Engineer: What surface does the binder cover on this target, the Rv2525c-like glycoside hydrolase-like domain-containing protein from Martelella?

Analyst: The binder, a nanobody, covers a helix, the loop after it, a strand near the C-terminus and part of the N-terminal tail. None of these designs has been made or assayed, so all structures and binding effects are predictions.

Engineer: Here are the sequences, each numbered sequentially, without an antibody numbering scheme.

Target: MYRIIDTPWDTTAYIPQLKSGGVETVIRYYNLEDSSSLPQKQFQPAEASALAAAGLTMAVVFEQTGGADGKIGDLDPANGSRDAAQALKLAAAIGQPHGSAIYFSVDYDYYESADLQTVESYFAAVSKALKGAYRLGVYGSGTVASAVVGAGHAELIWLAGSTGWSGTEQMLATDNWALFQSEMDITEPLAHDGNTASSAFPNFGQFTLGSGPVS

Starting nanobody: QVQLAESGGGLVQAGGSLRLSCAASGRTFSLILMGWFRQAPGKERDFVAGIRLSDGSTYYADSVKGRFTITRDNYKNTLYLQMDSLKPEDTAVYYCKGSDLDYSTDIVDFVWGQGTLVTVSS

In silico complex, binder last:
């Protein structure tokens, strides 16, 4: 079992299996609202507390619409302000410590210049709305990640497991990325993806709750 | 541990060809990616070409597409860069790079060779 997993499902019932399997970090989602097909996607305060109590760290990614349902219009700059405001609300509800990261997802292979400009403008709006409270990450292709980081909007790169997406193998070959989905669609103990981390980014924005409770 | 050693650099006239070699030794089964980078004087180190070892897929910087070919000999654990139609702007120190996965930690480390100089004269 990978030490870093991402999942759209509530992990609370599986924490013993995750721990015994060697999981160290669980990546969960922020969103506007869950769908009927993914009714447990949004990370909840009770789950975050259970993960922290079990000694697991967490990371978060904002994604409302992904995969085949995603459209470039979902990344309109007005949606960037809306999505960041919701991410801040959910981060406050979780108790996510300032200075940790929130990733924002671009779950499609955008490579045309007009689409990349729209993505850059979305991330500019997200960055402005976050006001430096959290480190900003981008999940996506190497081409999208290069555009967003190159424009100065994000500092952490999480590469999608779809390595055929534009620029992704090129980015994976560098030491500029923090996380990579190494294996997707793992079914046990619950549906999740496995990730590897770069030694260039030992802090990929992961956190626990009560980040100074013993001091 | 993975170690990388480049060879094959030298002086070549514009329009000429050169083949670089990168010998990998040690725990080579943990390599997941290999590639070539180059650094011209006063410039940052730039990506040239890479190969994903799981499926052999290759990828190139736009500036070298159609002129350079990356290959790997699995039996010799050697990465090659065939450079054809060389231009003076290809002059650089060429570095071999490996991405090394530690399966016990799920951390990828990066390994660099010492570099080999390629000079393309006009």
């Amino acid at each position: 079992m990978y030490r870093i997993i991402d999942t759209p499902w509530d992990t609370t019932a599986y924490i013993p299996q995750l721990k015994s399997g060697g999981v160290e970090t669980v990546i969960r989602y922020y969103n506007l609202e869950d769908s009927s097909s993914l009714p447990q996607k949004q990370f909840q305060p009770a789950e975050a507390s259970a993960l922290a109590a079990a000694g697991l760290t967490m990371a978060v990614v904002f994604e409302q619409t992904g995969g085949a349902d995603g459209k470039i219009g979902d990344l309109d700059p007005a949606n960037g302000s809306r999505d960041a405001a919701q991410a801040l609300k959910l981060a406050a509800a979780i108790g996510q410590p300032h200075g940790s990261a929130i990733y924002f997802s671009v779950d499609y292979d955008y490579y045309e210049s007009a689409d990349l400009q729209t993505v850059e403008s979305y991330f500019a709006a997200v960055s402005k709305a976050l006001k430096g409270a959290y480190r900003l990450g981008v999940y996506g292709s190497g081409t999208v990640a290069s555009a967003v980081v190159g424009a100065g909007h994000a500092e952490l790169i999480w590469l999608a497991g779809s390595t055929g997406w534009s620029g992704t193998e090129q980015m994976l070959a560098t030491d500029n990325w923090a996380l990579f989905q190494s294996e997707m669609d793992i079914t046990e103990p619950l549906a999740h993806d496995g990730n590897t981390a770069s030694s260039a980014f030992p802090n990929f924005g992961q956190f626990t709750l009560g980040s100074g409770p013993v001091s | 541990q993975v170690q990388l050693a480049e060879s094959g650099g030298g002086l070549v006239q514009a329009g000429g060809s050169l083949r670089l070699s990168c010998a990998a030794s040690g725990r080579t089964f943990s390599l997941i990616l290999m590639g070539w980078f180059r650094q011209a004087p006063g410039k940052e180190r730039d990506f040239v070409a890479g190969i994903r070892l799981s499926d052999g897929s290759t990828y190139y910087a736009d500036s070298v597409k159609g002129r350079f070919t990356i290959t790997r000999d699995n039996y010799k654990n050697t990465l090659y860069l065939q450079m054809d139609s060389l231009k003076p702007e290809d002059t650089a120190v060429y570095y071999c790079k490996g991405s090394d996965l530690d399966y016990s930690t799920d951390i990828v480390d990066f390994v660099w060779g010492q570099g080999t100089l390629v000079t393309v004269s006009s």

How do they meet?

Analyst: In the nanobody's CDR3, Asp106 and Val108 make backbone-to-backbone hydrogen bonds with target Ala197 and Ser199, much as neighbouring strands do. Binder Phe110 rests against the target loop around Trp177, while Leu33, Phe47 and Tyr59 cover the target helix from Glu169 to Ala173. This design is our first reference, and each round is compared with the best so far.

Engineer: The first round combines p.Thr105Val, p.Asp109Tyr and p.Phe110Leu in the binder's CDR3. What happens?

Analyst: Predicted affinity is far lower. In the reference, Thr105 only grazes target Arg3, Asp109 hydrogen-bonds to target Ser199, and Phe110 lies against target Thr174, Asp175, Trp177 and Ser198. The variant has no reliable pose, so its contacts are unknown, and no single substitution can be blamed.

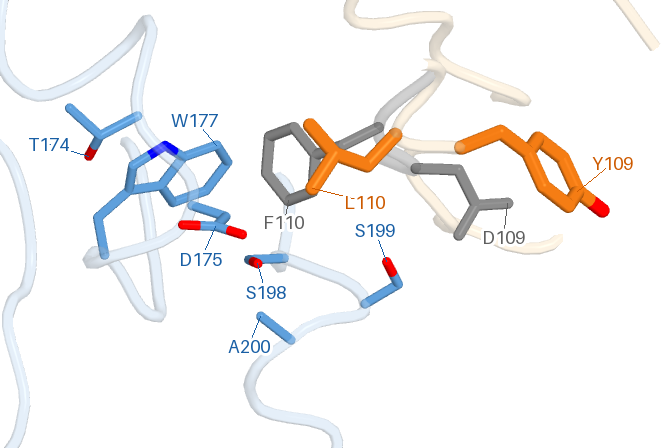
Binder p.Phe110Leu and p.Asp109Tyr, overlaid on the reference pose near target Asp175, Trp177 and Ser199, with old side chains gray, new ones orange and target residues blue. Each close-up shows one of several predicted models, with close polar atoms joined by dashes; only those that persist from model to model count as bonds in the text.

Engineer: What about p.Tyr59Trp, in CDR2?

Analyst: It is predicted to diminish binding. Binder Tyr59 lies on Glu169, Gln170 and Ala173 of the target helix. Tryptophan keeps the first two and adds a hydrogen bond to the Glu169 backbone, but no longer touches Ala173. The larger ring may fit the helix less well, despite the extra bond.

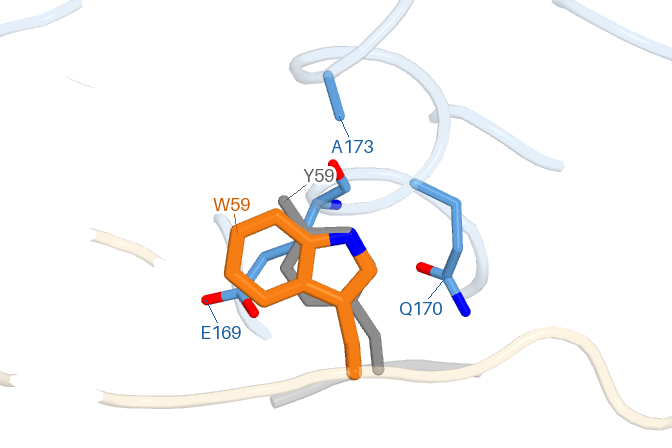
Binder p.Tyr59Trp beside target Glu169, Gln170 and Ala173.

Engineer: And p.Tyr59Leu together with two CDR3 substitutions, p.Lys97Arg and p.Val108Ile?

Analyst: That combination is far inferior by the score. It alters Tyr59 on the target helix, Lys97, which hydrogen-bonds to the backbone of target Ala173, and Val108, which touches target Trp177 while pairing with the strand. No dependable pose emerges, and the three effects cannot be separated. The starting design remains the reference.

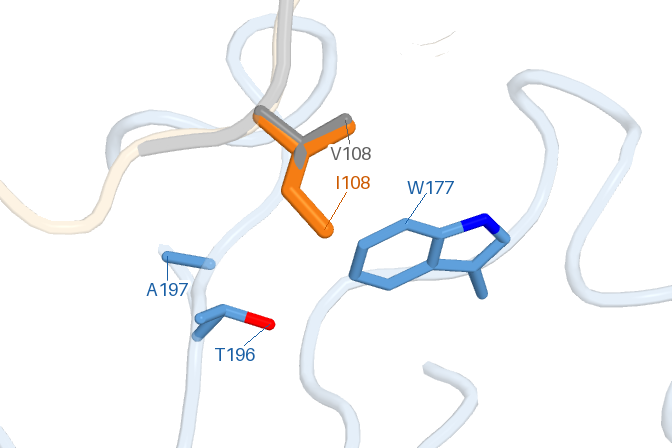
Binder p.Val108Ile, overlaid on the reference pose near target Trp177, Thr196 and Ala197.

Engineer: How does p.Asp109Tyr fare alone?

Analyst: It is predicted to boost binding and becomes the reference. Binder position 109 trades a hydrogen bond to target Ser199 for packing against the same residue. A ring covering that spot may be worth more than a bond from a carboxylate, which is costly to strip of water. So tyrosine by itself does not explain the first round.

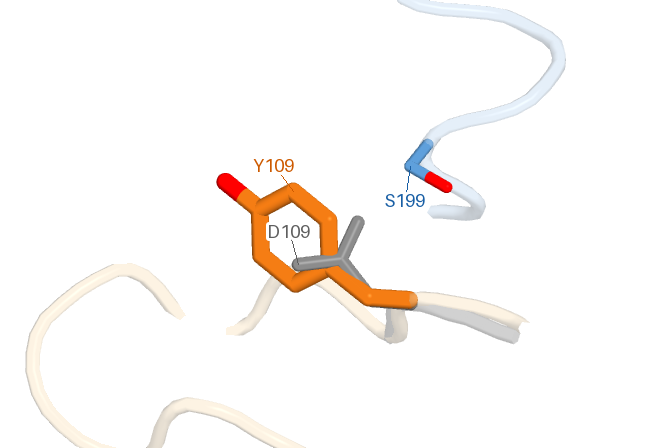
Binder p.Asp109Tyr next to target Ser199.

Engineer: With Tyr109 carried forward, what does p.Phe110Glu do?

Analyst: Predicted affinity is much lower. Binder Phe110 now packs against target Asp175, Trp177 and Ser198, whereas the glutamate variant cannot be placed with confidence. Losing the ring and bringing a negative charge close to Asp175 could both contribute.

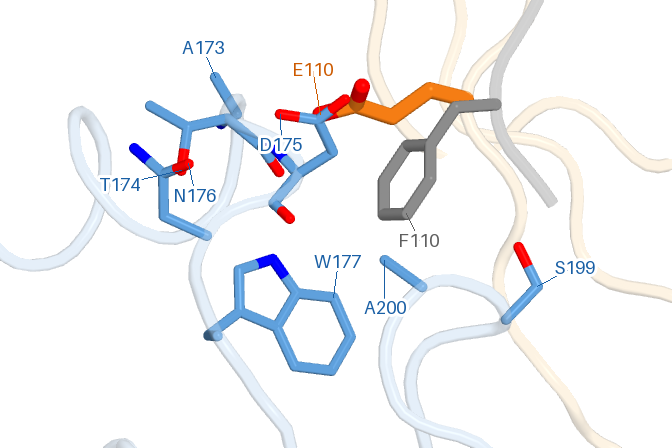
Binder p.Phe110Glu, overlaid on the reference pose near target Thr174, Asp175 and Trp177.

Engineer: Elsewhere in CDR3, what about p.Leu101His?

Analyst: It is inferior by the score. Both binder side chains touch Thr196 on the target strand, so the contacts do not explain the difference. Perhaps nonpolar leucine suits the threonine's methyl group better than a polar ring does.

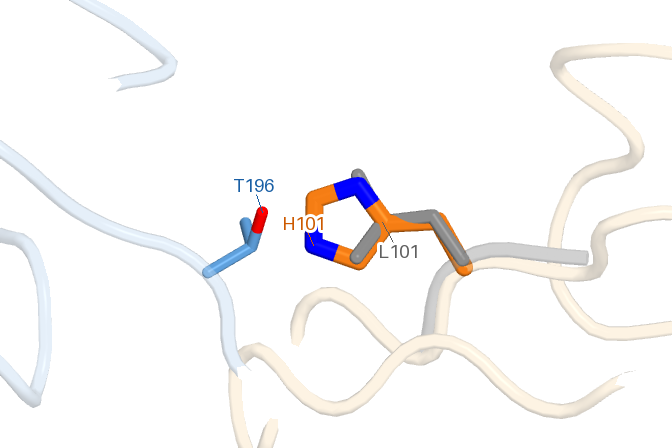
Binder p.Leu101His beside target Thr196.

Engineer: What follows from p.Arg52Gly, in CDR2?

Analyst: Predicted affinity is lower. Binder Arg52, which began against target Thr163, forms a salt bridge with target Glu169 in the current reference. Glycine makes no lasting contact. The missing bridge may matter, but glycine also makes the backbone more flexible, and this round cannot distinguish the two.

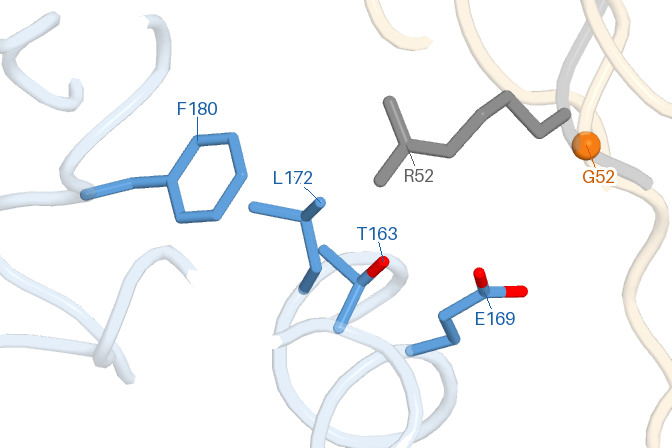
Binder p.Arg52Gly with target Thr163, Glu169, Leu172 and Phe180.

Engineer: And p.Ile107Met, within the CDR3 stretch that pairs with the strand?

Analyst: That is predicted to diminish binding. Binder Ile107 touches only target Ser199, while methionine reaches Ala197 and Ser198 as well, so the wider contact brings no benefit. Isoleucine's branched side chain favors an extended backbone and may hold this stretch in shape better.

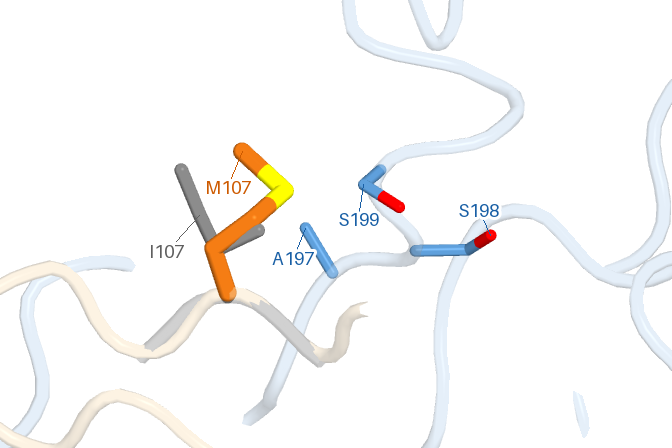
Binder p.Ile107Met along target Ala197, Ser198 and Ser199.

Engineer: How about p.Arg52Glu, p.Thr105Trp and p.Asp106Thr together?

Analyst: Predicted affinity is far lower, and no trustworthy pose results. Binder position 52 turns from a partner of target Glu169 into a like charge, and 105 gains bulk near target Arg3. The replaced Asp106 had packed against target Tyr2, Arg3 and Thr196 and bonded to the backbones of Arg3 and Ala197. Any of these changes could be responsible.

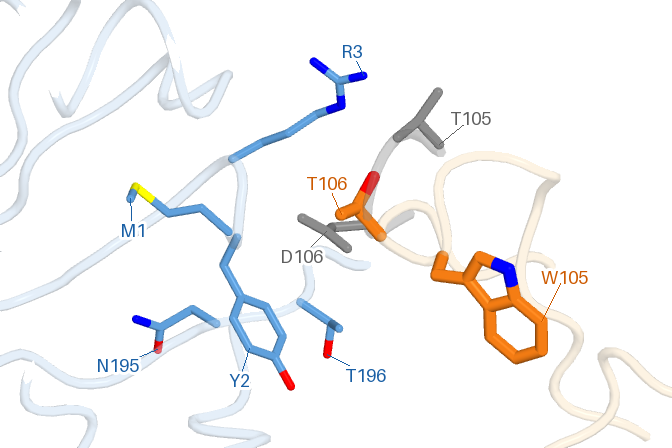
Binder p.Asp106Thr and p.Thr105Trp, overlaid on the reference pose near target Tyr2, Arg3 and Thr196.

Engineer: What does p.Phe110His give?

Analyst: It is superior by the score and joins Tyr109 in the reference. Binder His110 keeps the packing on target Asp175 and Trp177, and forms a hydrogen bond with target Ser198, which phenylalanine merely touched. A flat ring with polar nitrogens seems to suit this partly aromatic, partly polar site.

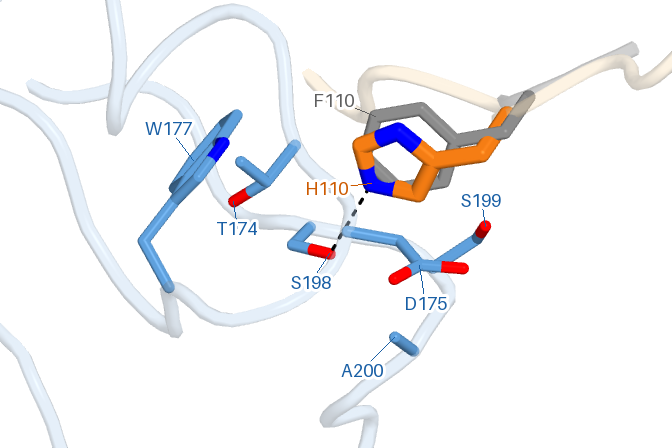
Binder p.Phe110His among target Asp175, Trp177 and Ser198.

Engineer: In CDR1, what is the effect of p.Leu33Pro?

Analyst: It is predicted to diminish binding sharply. Binder Leu33 rests on target Leu172. Proline touches both Leu172 and Ala173, but the pose shifts and binder Phe47 loses the contact it has with target Ala173 in the reference. Proline restricts the backbone and lacks an amide hydrogen, so it may distort the surface facing the helix.

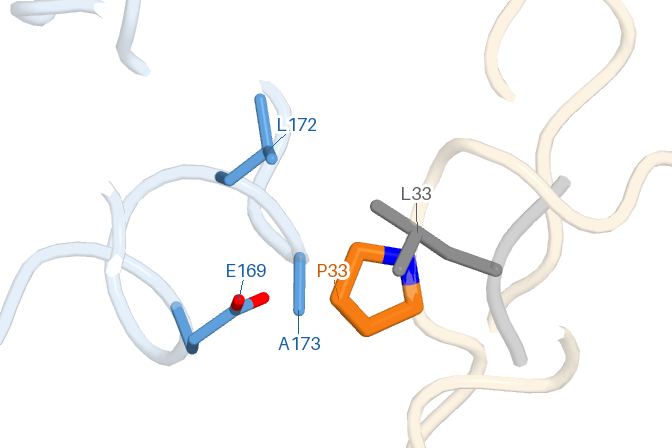
Binder p.Leu33Pro near target Glu169, Leu172 and Ala173.

Engineer: And p.Lys97Gln, at the base of CDR3?

Analyst: It is far inferior by the score, although glutamine, like lysine, touches target Ala173 and bonds to its backbone. Elsewhere, binder Arg52 gains a hydrogen bond to target Thr163, and His110 gains packing and a hydrogen bond at target Thr174. Binder Phe47 loses target Ala173, and Trp112 loses a hydrogen bond to target Asp175. These exchanges do not readily explain so large a drop. Lysine's positive charge may matter, since a helix's C-terminal end presents electron-rich carbonyl oxygens.

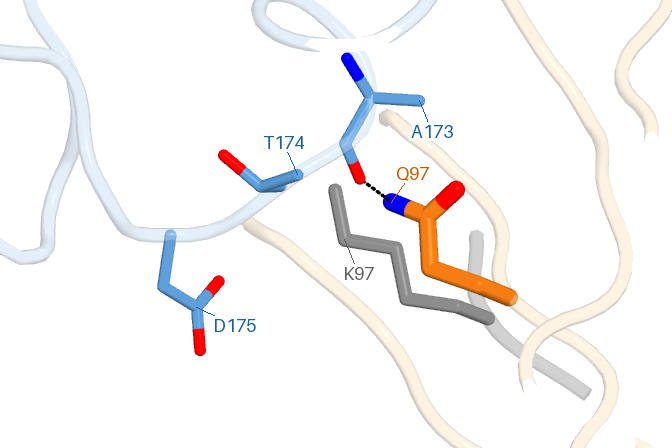
Binder p.Lys97Gln beside target Ala173, Thr174 and Asp175.

Engineer: What if p.Phe29Ser, in CDR1, is combined with p.Leu33Pro and p.Tyr59Trp?

Analyst: Predicted affinity is much lower, with no credible pose. Binder Phe29 has no stable target contact in the reference, while Leu33 and Tyr59 both lie on the target helix. Proline and tryptophan each did poorly alone, which fits this result and leaves the serine's effect unknown.

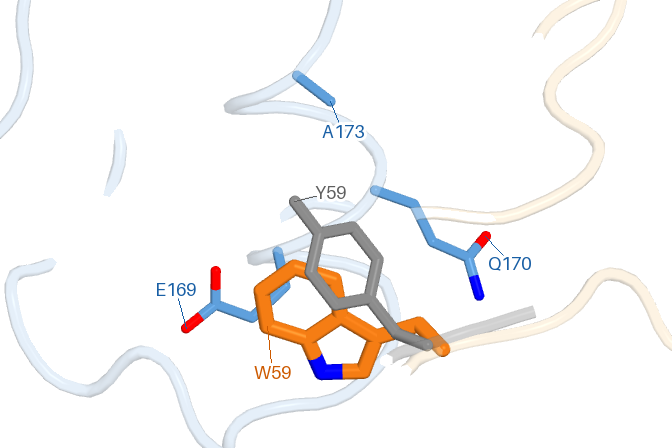
Binder p.Tyr59Trp, overlaid on the reference pose near target Glu169, Gln170 and Ala173.

Engineer: How does p.His110Arg compare?

Analyst: It is predicted to diminish binding greatly. Binder His110 fits against target Asp175 and Trp177 and bonds to Ser198, but the arginine variant finds no convincing pose. A positive charge near Asp175 might look attractive, yet both charges tried here fare badly, suggesting that the site prefers a compact ring.

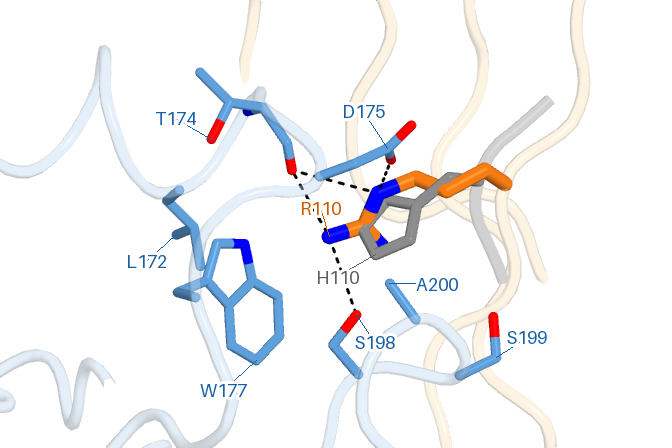
Binder p.His110Arg, overlaid on the reference pose near target Asp175, Trp177 and Ser198.

Engineer: What about p.Arg52Asn and p.Tyr59Leu in CDR2, with p.Ser104Glu in CDR3?

Analyst: Predicted affinity is higher, and all three enter the reference. Binder Asn52 gives up the salt bridge to target Glu169 and has no persistent contact. Leu59 packs on target Glu169 and Gln170, as tyrosine does in the preceding reference, and Glu104 keeps its backbone hydrogen bond to target Arg3. Binder Phe47 loses target Ala173. These contacts do not account for the gain. Glutamate might benefit from the nearby positive Arg3, but no substitution is isolated. The salt bridge is evidently dispensable in this combination.

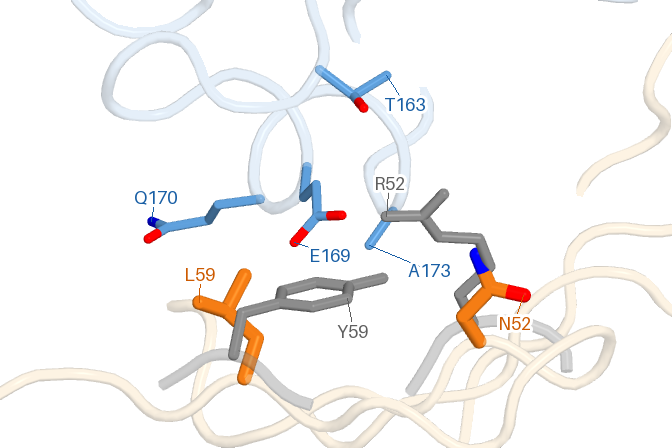
Binder p.Tyr59Leu and p.Arg52Asn near target Thr163, Glu169, Gln170 and Ala173.

Engineer: Which design is best overall?

Analyst: That one, carrying p.Arg52Asn, p.Tyr59Leu, p.Ser104Glu, p.Asp109Tyr and p.Phe110His. Its predicted affinity is far higher than the starting design's, and its interface is modelled with confidence.

Final nanobody: QVQLAESGGGLVQAGGSLRLSCAASGRTFSLILMGWFRQAPGKERDFVAGINLSDGSTLYADSVKGRFTITRDNYKNTLYLQMDSLKPEDTAVYYCKGSDLDYETDIVYHVWGQGTLVTVSS

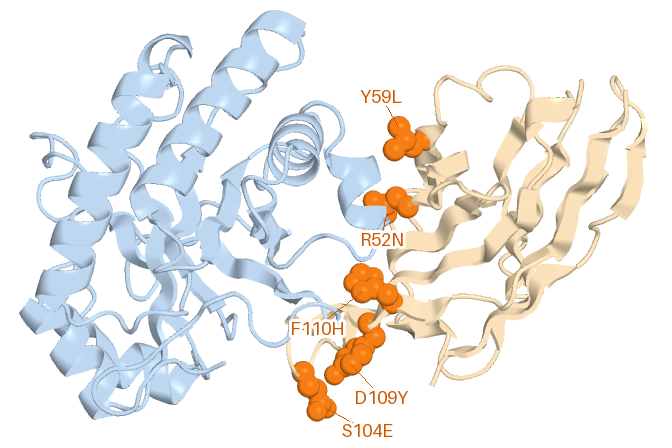
The whole final complex, with the target pale blue, the binder pale orange and side chains that differ from the start as orange spheres.

Engineer: So what does this target want from a binder?

Analyst: The predictions favor a CDR3 that pairs with target Ala197 and Ser199 through the backbones of Asp106 and Val108, with branched Ile107 between them and Leu101 retained. They favor tyrosine at binder position 109 against target Ser199, and a compact ring at 110, preferably histidine, which packs on target Asp175 and Trp177 while bonding to Ser198.

Along the target helix, they favor binder Leu33 on Leu172 and Lys97 bonding to the backbone at Ala173 and Thr174, with framework Phe37, Phe47 and Trp112 covering the helix and adjoining loop. Binder Asn52, Leu59 and Glu104 are supported only as a set.

The predictions disfavor glutamate or arginine at binder position 110, proline at 33 and glutamine at 97 most strongly, and also glycine at 52, tryptophan at 59, histidine at 101 and methionine at 107. Touching more of the target is not enough, as side-chain shape and a suitable backbone appear to matter more.